The starting design is a 68-residue minibinder that lays two helices and their connecting loop against a DUF177 domain-containing protein from Bacteroidales. Every structure and outcome here is a computer prediction, with nothing measured in the lab.

Target: MPKGRSLLELSFGREFFDSFGNSEVLDADLKAVLHVDNHSLTVDVACEISGSVTVECDRCLEDLEIPVETSFEESYAPQTDELDLSQDIYDYILVSLPMQRVHPDGGCNGETIKYLSK

Starting binder: SRFSRRFVRRVLARFYLMYEQGRFHSPGFLRIVIRQIEEVLRENFDFTEEEREMLRFFLEFFKRMANL

This is the structural model for those sequences.
């Protein structure tokens, strides 16, 4: 990585989540904007993540699109001149998702709800 | 309940993986995780007592890692 400040943009689809063995994210359309400040011994990163993911609704099991808007700041002391942020970005996206994932009122398939609530 | 055993298993699997893989990041990340576990324990979800004990274990573990 070059010394000093950089700006990076990364895009993430479903394949990103597949690479981590994640089966809960059915589809994804995400962008990360990284502000990287390389001080040689340490690298400061500010990352802003936005877009959406598609998961199953916990109530009706139909597709549910969840908006993602989150950010993080981390400092690293890499052993090489390369820094891989994929794991950190993945972790921060996952914790940004709500624990309960349900369509807003009236958004669920009524027939599916009836079947599942038995 | 509208929150099936599927939800319960997903929640437990997430915290178990975080615990087992040891990826704790900064205290800011851990505070997010801690709040999520606290919320799940506070709400009346269909966890068994054994499952609630697992969540309490994770909660104490992550608090310790965050120095809380």
């Amino acid at each position: 990585m070059p010394k000093g400040r950089s700006l990076l943009e990364l895009s993430f689809g479903r394949e990103f989540f597949d690479s981590f063995g994640n089966s809960e994210v059915l589809d994804a359309d995400l962008k990360a904007v990284l502000h990287v400040d390389n001080h040689s011994l340490t690298v400061d990163v500010a990352c802003e993540i936005s877009g959406s993911v598609t998961v199953e609704c916990d109530r009706c099991l139909e597709d549910l699109e969840i908006p993602v808007e989150t950010s993080f700041e981390e400092s690293y002391a890499p052993q090489t001149d390369e820094l891989d942020l994929s794991q950190d970005i993945y972790d921060y996206i996952l914790v940004s998702l709500p624990m309960q994932r349900v369509h807003p009122d009236g958004g669920c398939n009524g027939e599916t709800i009836k079947y599942l609530s038995k | 309940s509208r929150f099936s055993r599927r939800f319960v298993r997903r929640v437990l699997a997430r915290f178990y993986l975080m615990y087992e893989q040891g990826r704790f990041h900064s205290p800011g990340f851990l505070r997010i995780v801690i709040r999520q576990i606290e919320e799940v324990l506070r709400e009346n979800f269909d966890f068994t007592e054994e499952e609630r004990e697992m969540l309490r274990f994770f909660l104490e573990f992550f608090k310790r890692m965050a120095n809380l």

On the binder's first helix, R6 and R10 form salt bridges with target D58, while F7, V11 and F15 gather around target M99. The binder's loop meets target D91 through R23 and H25. Its second helix rests F29 and I32 on target V95, whose backbone hydrogen-bonds with binder Q36.

## Candidate 1

Q: Is predicted binding enhanced by the G28Q mutation?

A: No, it is essentially unaltered. The new glutamine on the second helix only grazes target S71, F72, E73 and Y92, and binder R14 loses its salt bridge to target E24. The starting design stays.

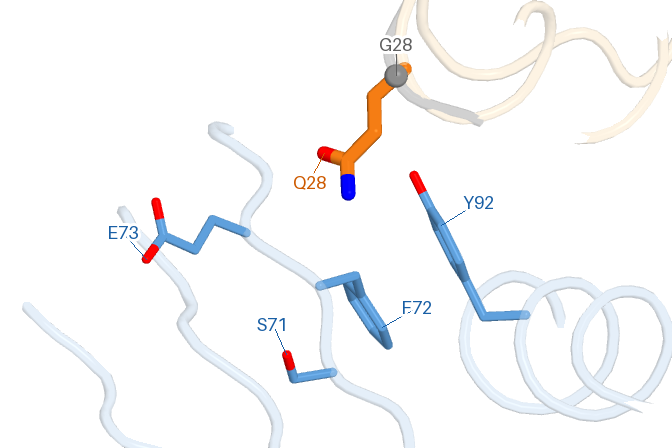
G28Q beside target S71, F72, E73 and Y92, with the old residue gray, the new one orange and the target's residues blue. Dashes in these pictures mark polar contacts in a single prediction; the text counts only contacts that most of the models share.

## Candidate 2

Q: Would H25K+F29T+Q36L give me a better binder?

A: No, a far worse one is predicted. The mutations replace a hydrogen-bond partner of target D91, a ring against target Y92 and V95, and an amide that bonds to the target backbone. The binder cannot be placed reliably, and no single mutation can be blamed.

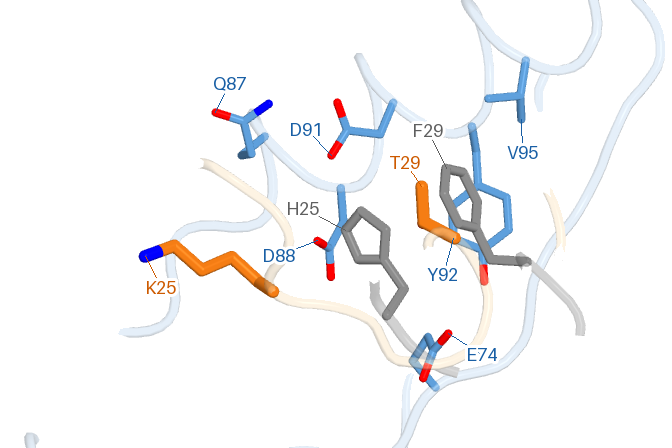
F29T and H25K with target D88, D91, Y92 and V95.

## Candidate 3

Q: Does F7M reduce the binder's affinity?

A: No, predicted affinity seems steady. Methionine keeps the ring's contacts with target M99 and Q100, though not D58, so a flexible hydrophobic chain appears adequate here. The mutation is not kept.

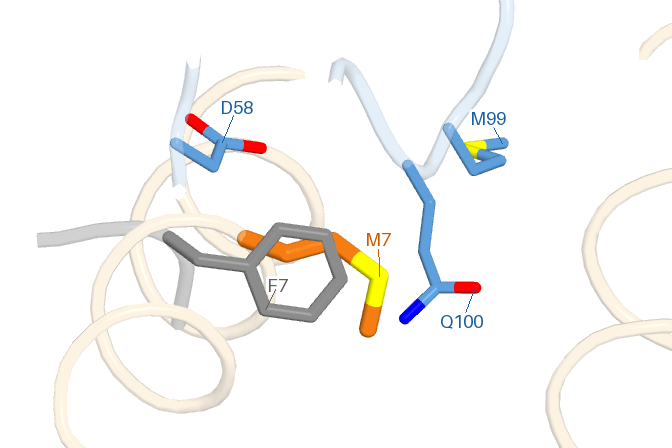
F7M with target D58, M99 and Q100.

## Candidate 4

Q: With F3Y+R6K+F7M, would the complex be more or less stable?

A: Less stable, as modelled. Binder Y3 settles against target D58 and Q100, and the lysine keeps the salt bridges to target E56 and D58. However, contacts with target E24 and L61 and a hydrogen bond to target Y92 are lost. Since F7M alone is neutral, the cost probably involves the other mutations or the combination.

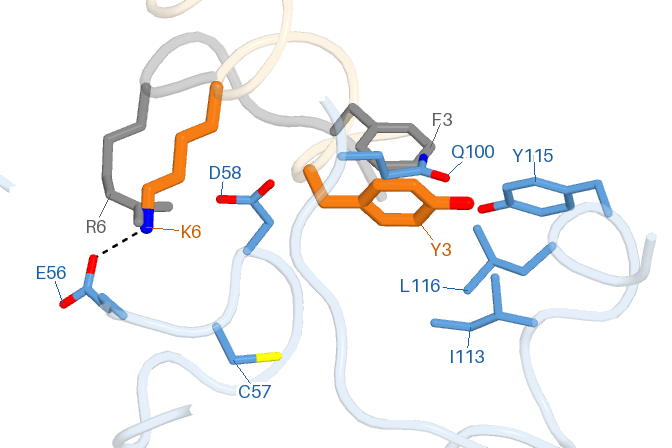
F3Y and R6K with target E56, D58 and Q100.

## Candidate 5

Q: How is R10E+H25K+F29L expected to bind relative to the best design so far?

A: Binding is likely to be greatly impaired. Leucine retains the ring's partners, but binder positions 10 and 25 disengage and the pose shifts. Glutamate may be repelled by target D58, which paired with the arginine, although that change is not tested alone.

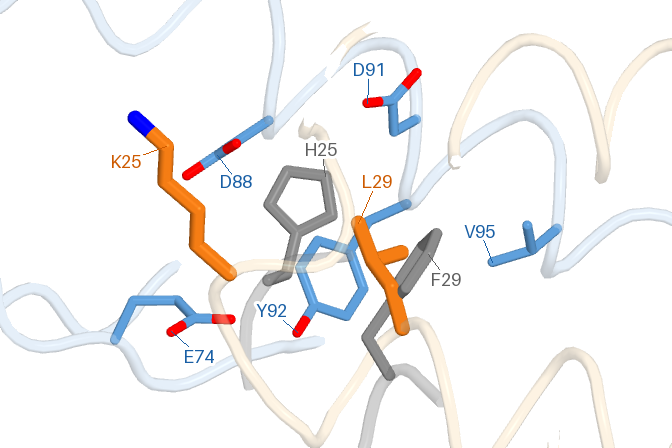
F29L and H25K with target D88, D91, Y92 and V95.

## Candidate 6

Q: Does R2Q enhance binding?

A: No, computed binding is essentially unchanged. Neither side chain, at the start of the first helix, makes lasting contact with the target.

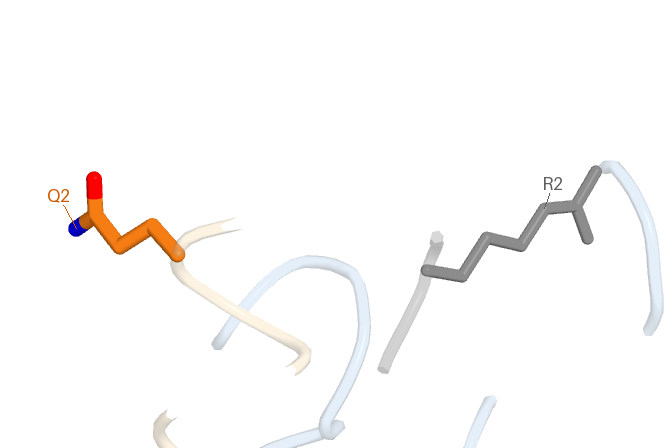
R2Q, with the old binder laid onto the new pose and no target residue near enough to draw.

## Candidate 7

Q: Would ordering R10N+S26N+F29H get me a better binder?

A: No, the prediction is a much worse one, with no dependable pose. The original residues supply a salt bridge to target D58, hydrogen bonds to target E74 and Y92, and packing against target V95. Disturbing any of these could contribute.

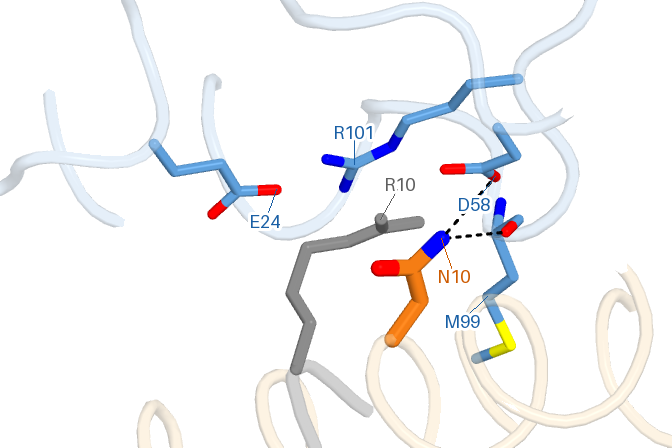
R10N with target E24, D58, M99 and R101.

## Candidate 8

Q: Does R23L+H25K+Q36W reduce affinity?

A: Yes, predicted affinity seems to fall sharply. Leucine cannot keep the salt bridge to target D91, and tryptophan may be too bulky beside the backbone of target V95. Without a reliable pose, these remain inferences. The starting design is still the best so far.

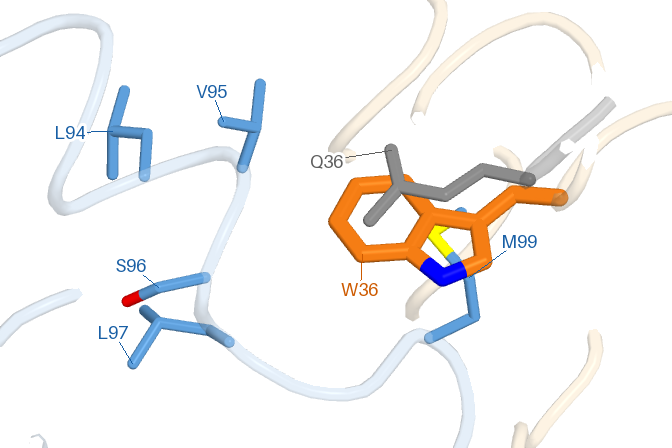
Q36W laid onto the earlier design's pose, with target L94, V95, S96, L97 and M99.

## Candidate 9

Q: If F7M+V11I+G28Q went into the binder, would the complex be more or less stable?

A: More stable, by prediction, and all three mutations carry forward. Binder I11 meets target M99 with a larger side chain than valine, while binder M7 lies against target D58 and Q100, and binder Q28 brushes the target's strand around E73. Better filling beside target M99 is plausible, since the other two mutations are neutral singly, but they may all act together.

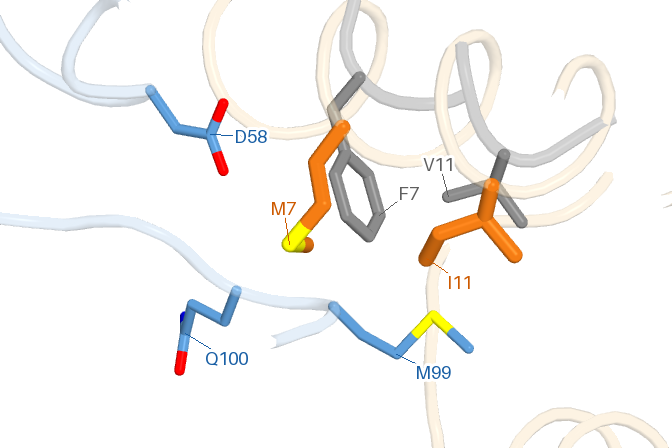
F7M and V11I with target D58, M99 and Q100.

## Candidate 10

Q: What is expected of F3Y+R6K+Q28A relative to this new design?

A: Binding is likely comparable. Tyrosine gives up the packing around target D58 and R59, lysine preserves the salt bridge to target E56, and alanine sheds only glancing contacts. The lost contacts appear dispensable here, or offset by gains elsewhere. None of these mutations is kept.

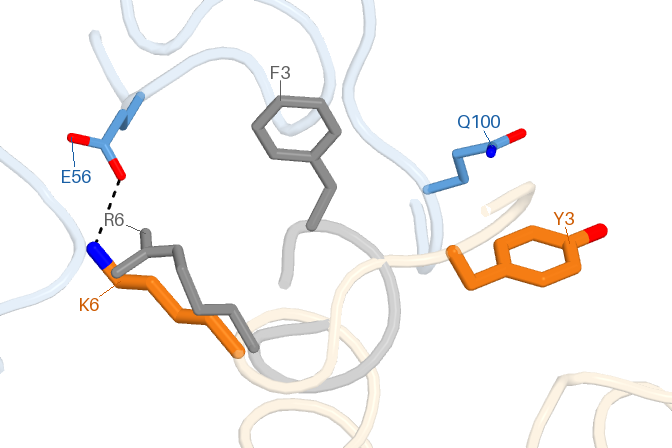
F3Y and R6K with target E56 and Q100, the old binder laid onto the new pose.

## Candidate 11

Q: Is binding enhanced by R2K?

A: No, it is predicted to stay about the same. The charge is conserved, and the arginine only skims target L116, so there seems little to lose. Binder R2 stays.

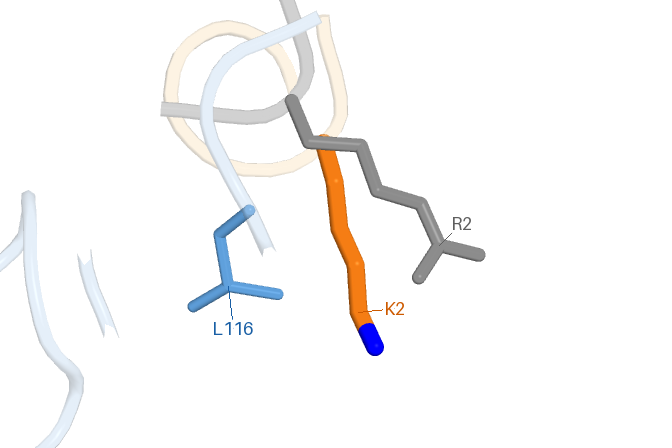
R2K with target L116.

## Candidate 12

Q: Would R14I give me a better binder than I have now?

A: Yes, a better one is predicted, and the mutation carries forward. On the first helix, arginine hydrogen-bonds to the backbone of target L94 and L97 but sits near the positive target R101. Isoleucine instead nestles against target V95 and M99, while binder R6 and R10 gain salt bridges to target D58 and E24, respectively. Hydrophobic packing and relief from repulsion probably outweigh the lost hydrogen bonds.

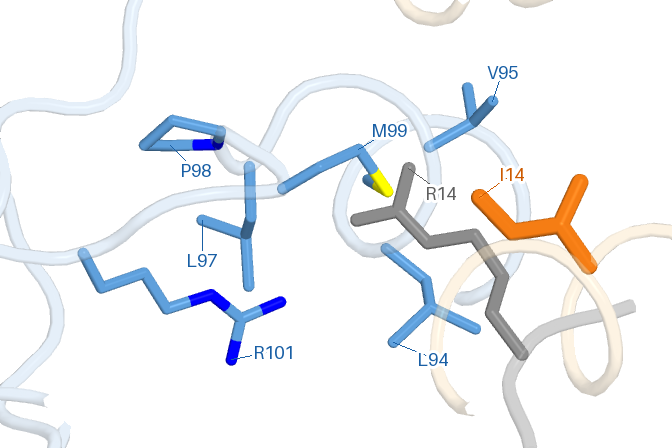
R14I with target L94, V95, L97, M99 and R101.

## Candidate 13

Q: Does M7R lower affinity?

A: Yes, modelled affinity seems to decrease. Arginine hardly engages target M99 and Q100, and binder I14 loses its packing. Binder D46 gains a salt bridge to target R59, but this apparently cannot make up for a charge at a hydrophobic contact.

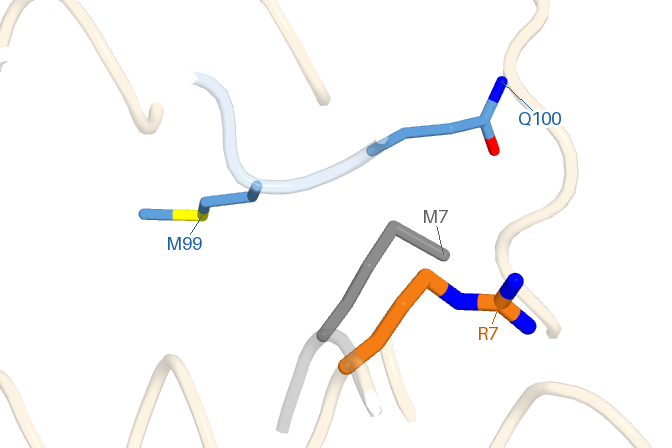
M7R with target M99 and Q100.

## Candidate 14

Q: Would F3Y+Q36D+F45Y make the complex more or less stable?

A: Far less stable, as computed. Binder Y3 keeps the same partners and binder Y45 gains contact with target Q100, but position 36 loses its hydrogen bonds to the backbone of target V95, S96 and L97. Aspartate is shorter and cannot donate hydrogen bonds as glutamine does, making it the likeliest cause, though it is not tested alone.

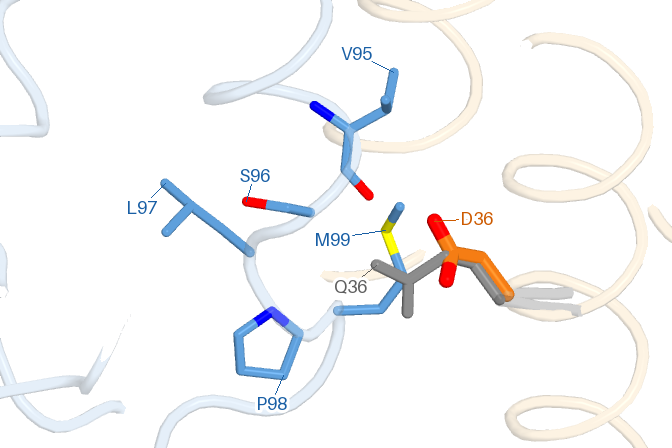
Q36D with target V95, S96, L97 and M99.

## Candidate 15

Q: How should E43M bind compared with the best design so far?

A: Binding is expected to be impaired. The glutamate on the second helix has no lasting target contact, whereas methionine reaches target Q100. The contacts do not explain the decline.

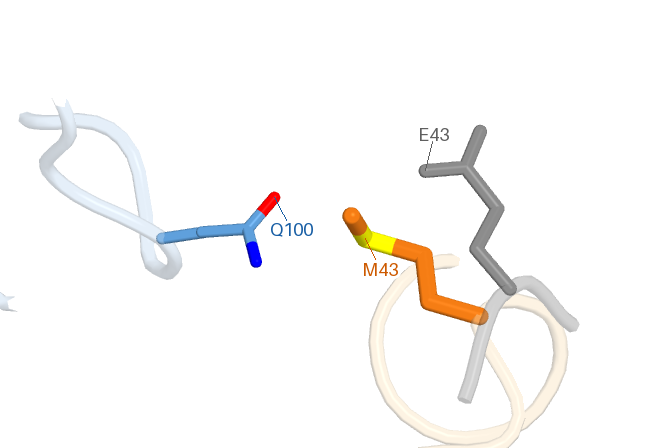
E43M with target Q100, the old binder laid onto the new pose.

## Candidate 16

Q: Is binding enhanced by M7F?

A: No, predicted binding is greatly diminished. Methionine fits against target M99 and Q100, but the ring only grazes M99, and binder F3 moves off target D58 and R59. The two residues are interchangeable in the starting design, so the mutations since adopted may leave less room for a rigid ring.

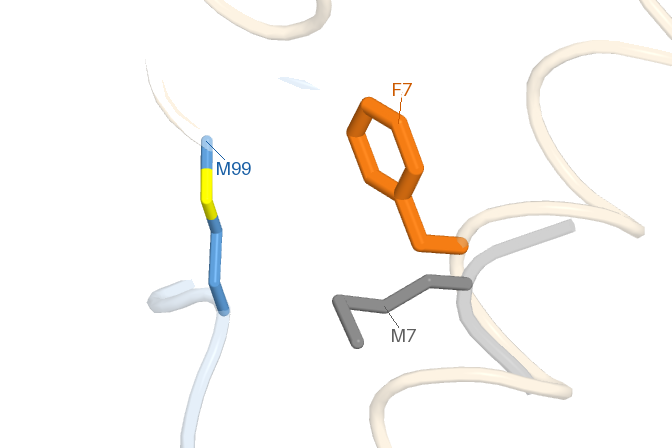
M7F with target M99, the old binder laid onto the new pose.

## What the target wants

The best design overall is candidate 12, carrying F7M+V11I+R14I+G28Q. It is predicted to bind far better than the start, with a confidently modelled interface.

Final binder: SRFSRRMVRRILAIFYLMYEQGRFHSPQFLRIVIRQIEEVLRENFDFTEEEREMLRFFLEFFKRMANL

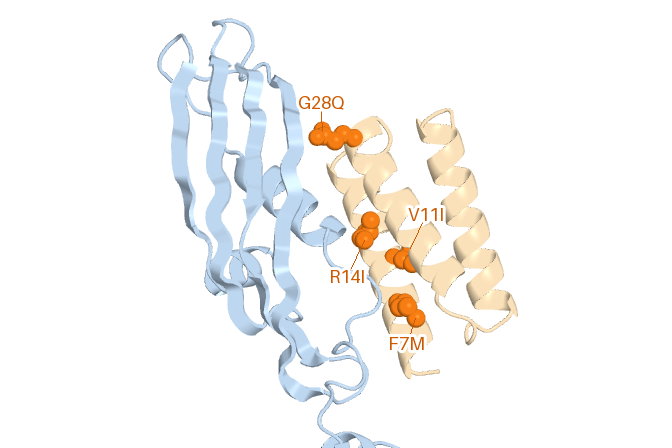
The final complex, with the target pale blue, the binder pale orange and side chains that differ from the start as orange spheres.

The predictions favor hydrophobic, nonaromatic side chains around target V95 and M99: methionine at binder position 7 and isoleucine at 14 and probably 11. Binder F29 and I32 extend this packing over target Y92 and V95.

They also appear to favor keeping the surrounding polar contacts, though the evidence comes from combined mutations. Binder Q36 bonds to the target backbone, binder R6 and R10 pair with the acidic patch around target D58, and binder R23 pairs with target D88 and D91. Binder position 2 tolerates both substitutions tried.

In this final setting, the predictions disfavor arginine or phenylalanine at binder position 7, arginine at 14 and methionine at 43. Every combination that replaces binder R10, H25, F29 or Q36 is predicted to bind far worse, so those residues are best kept.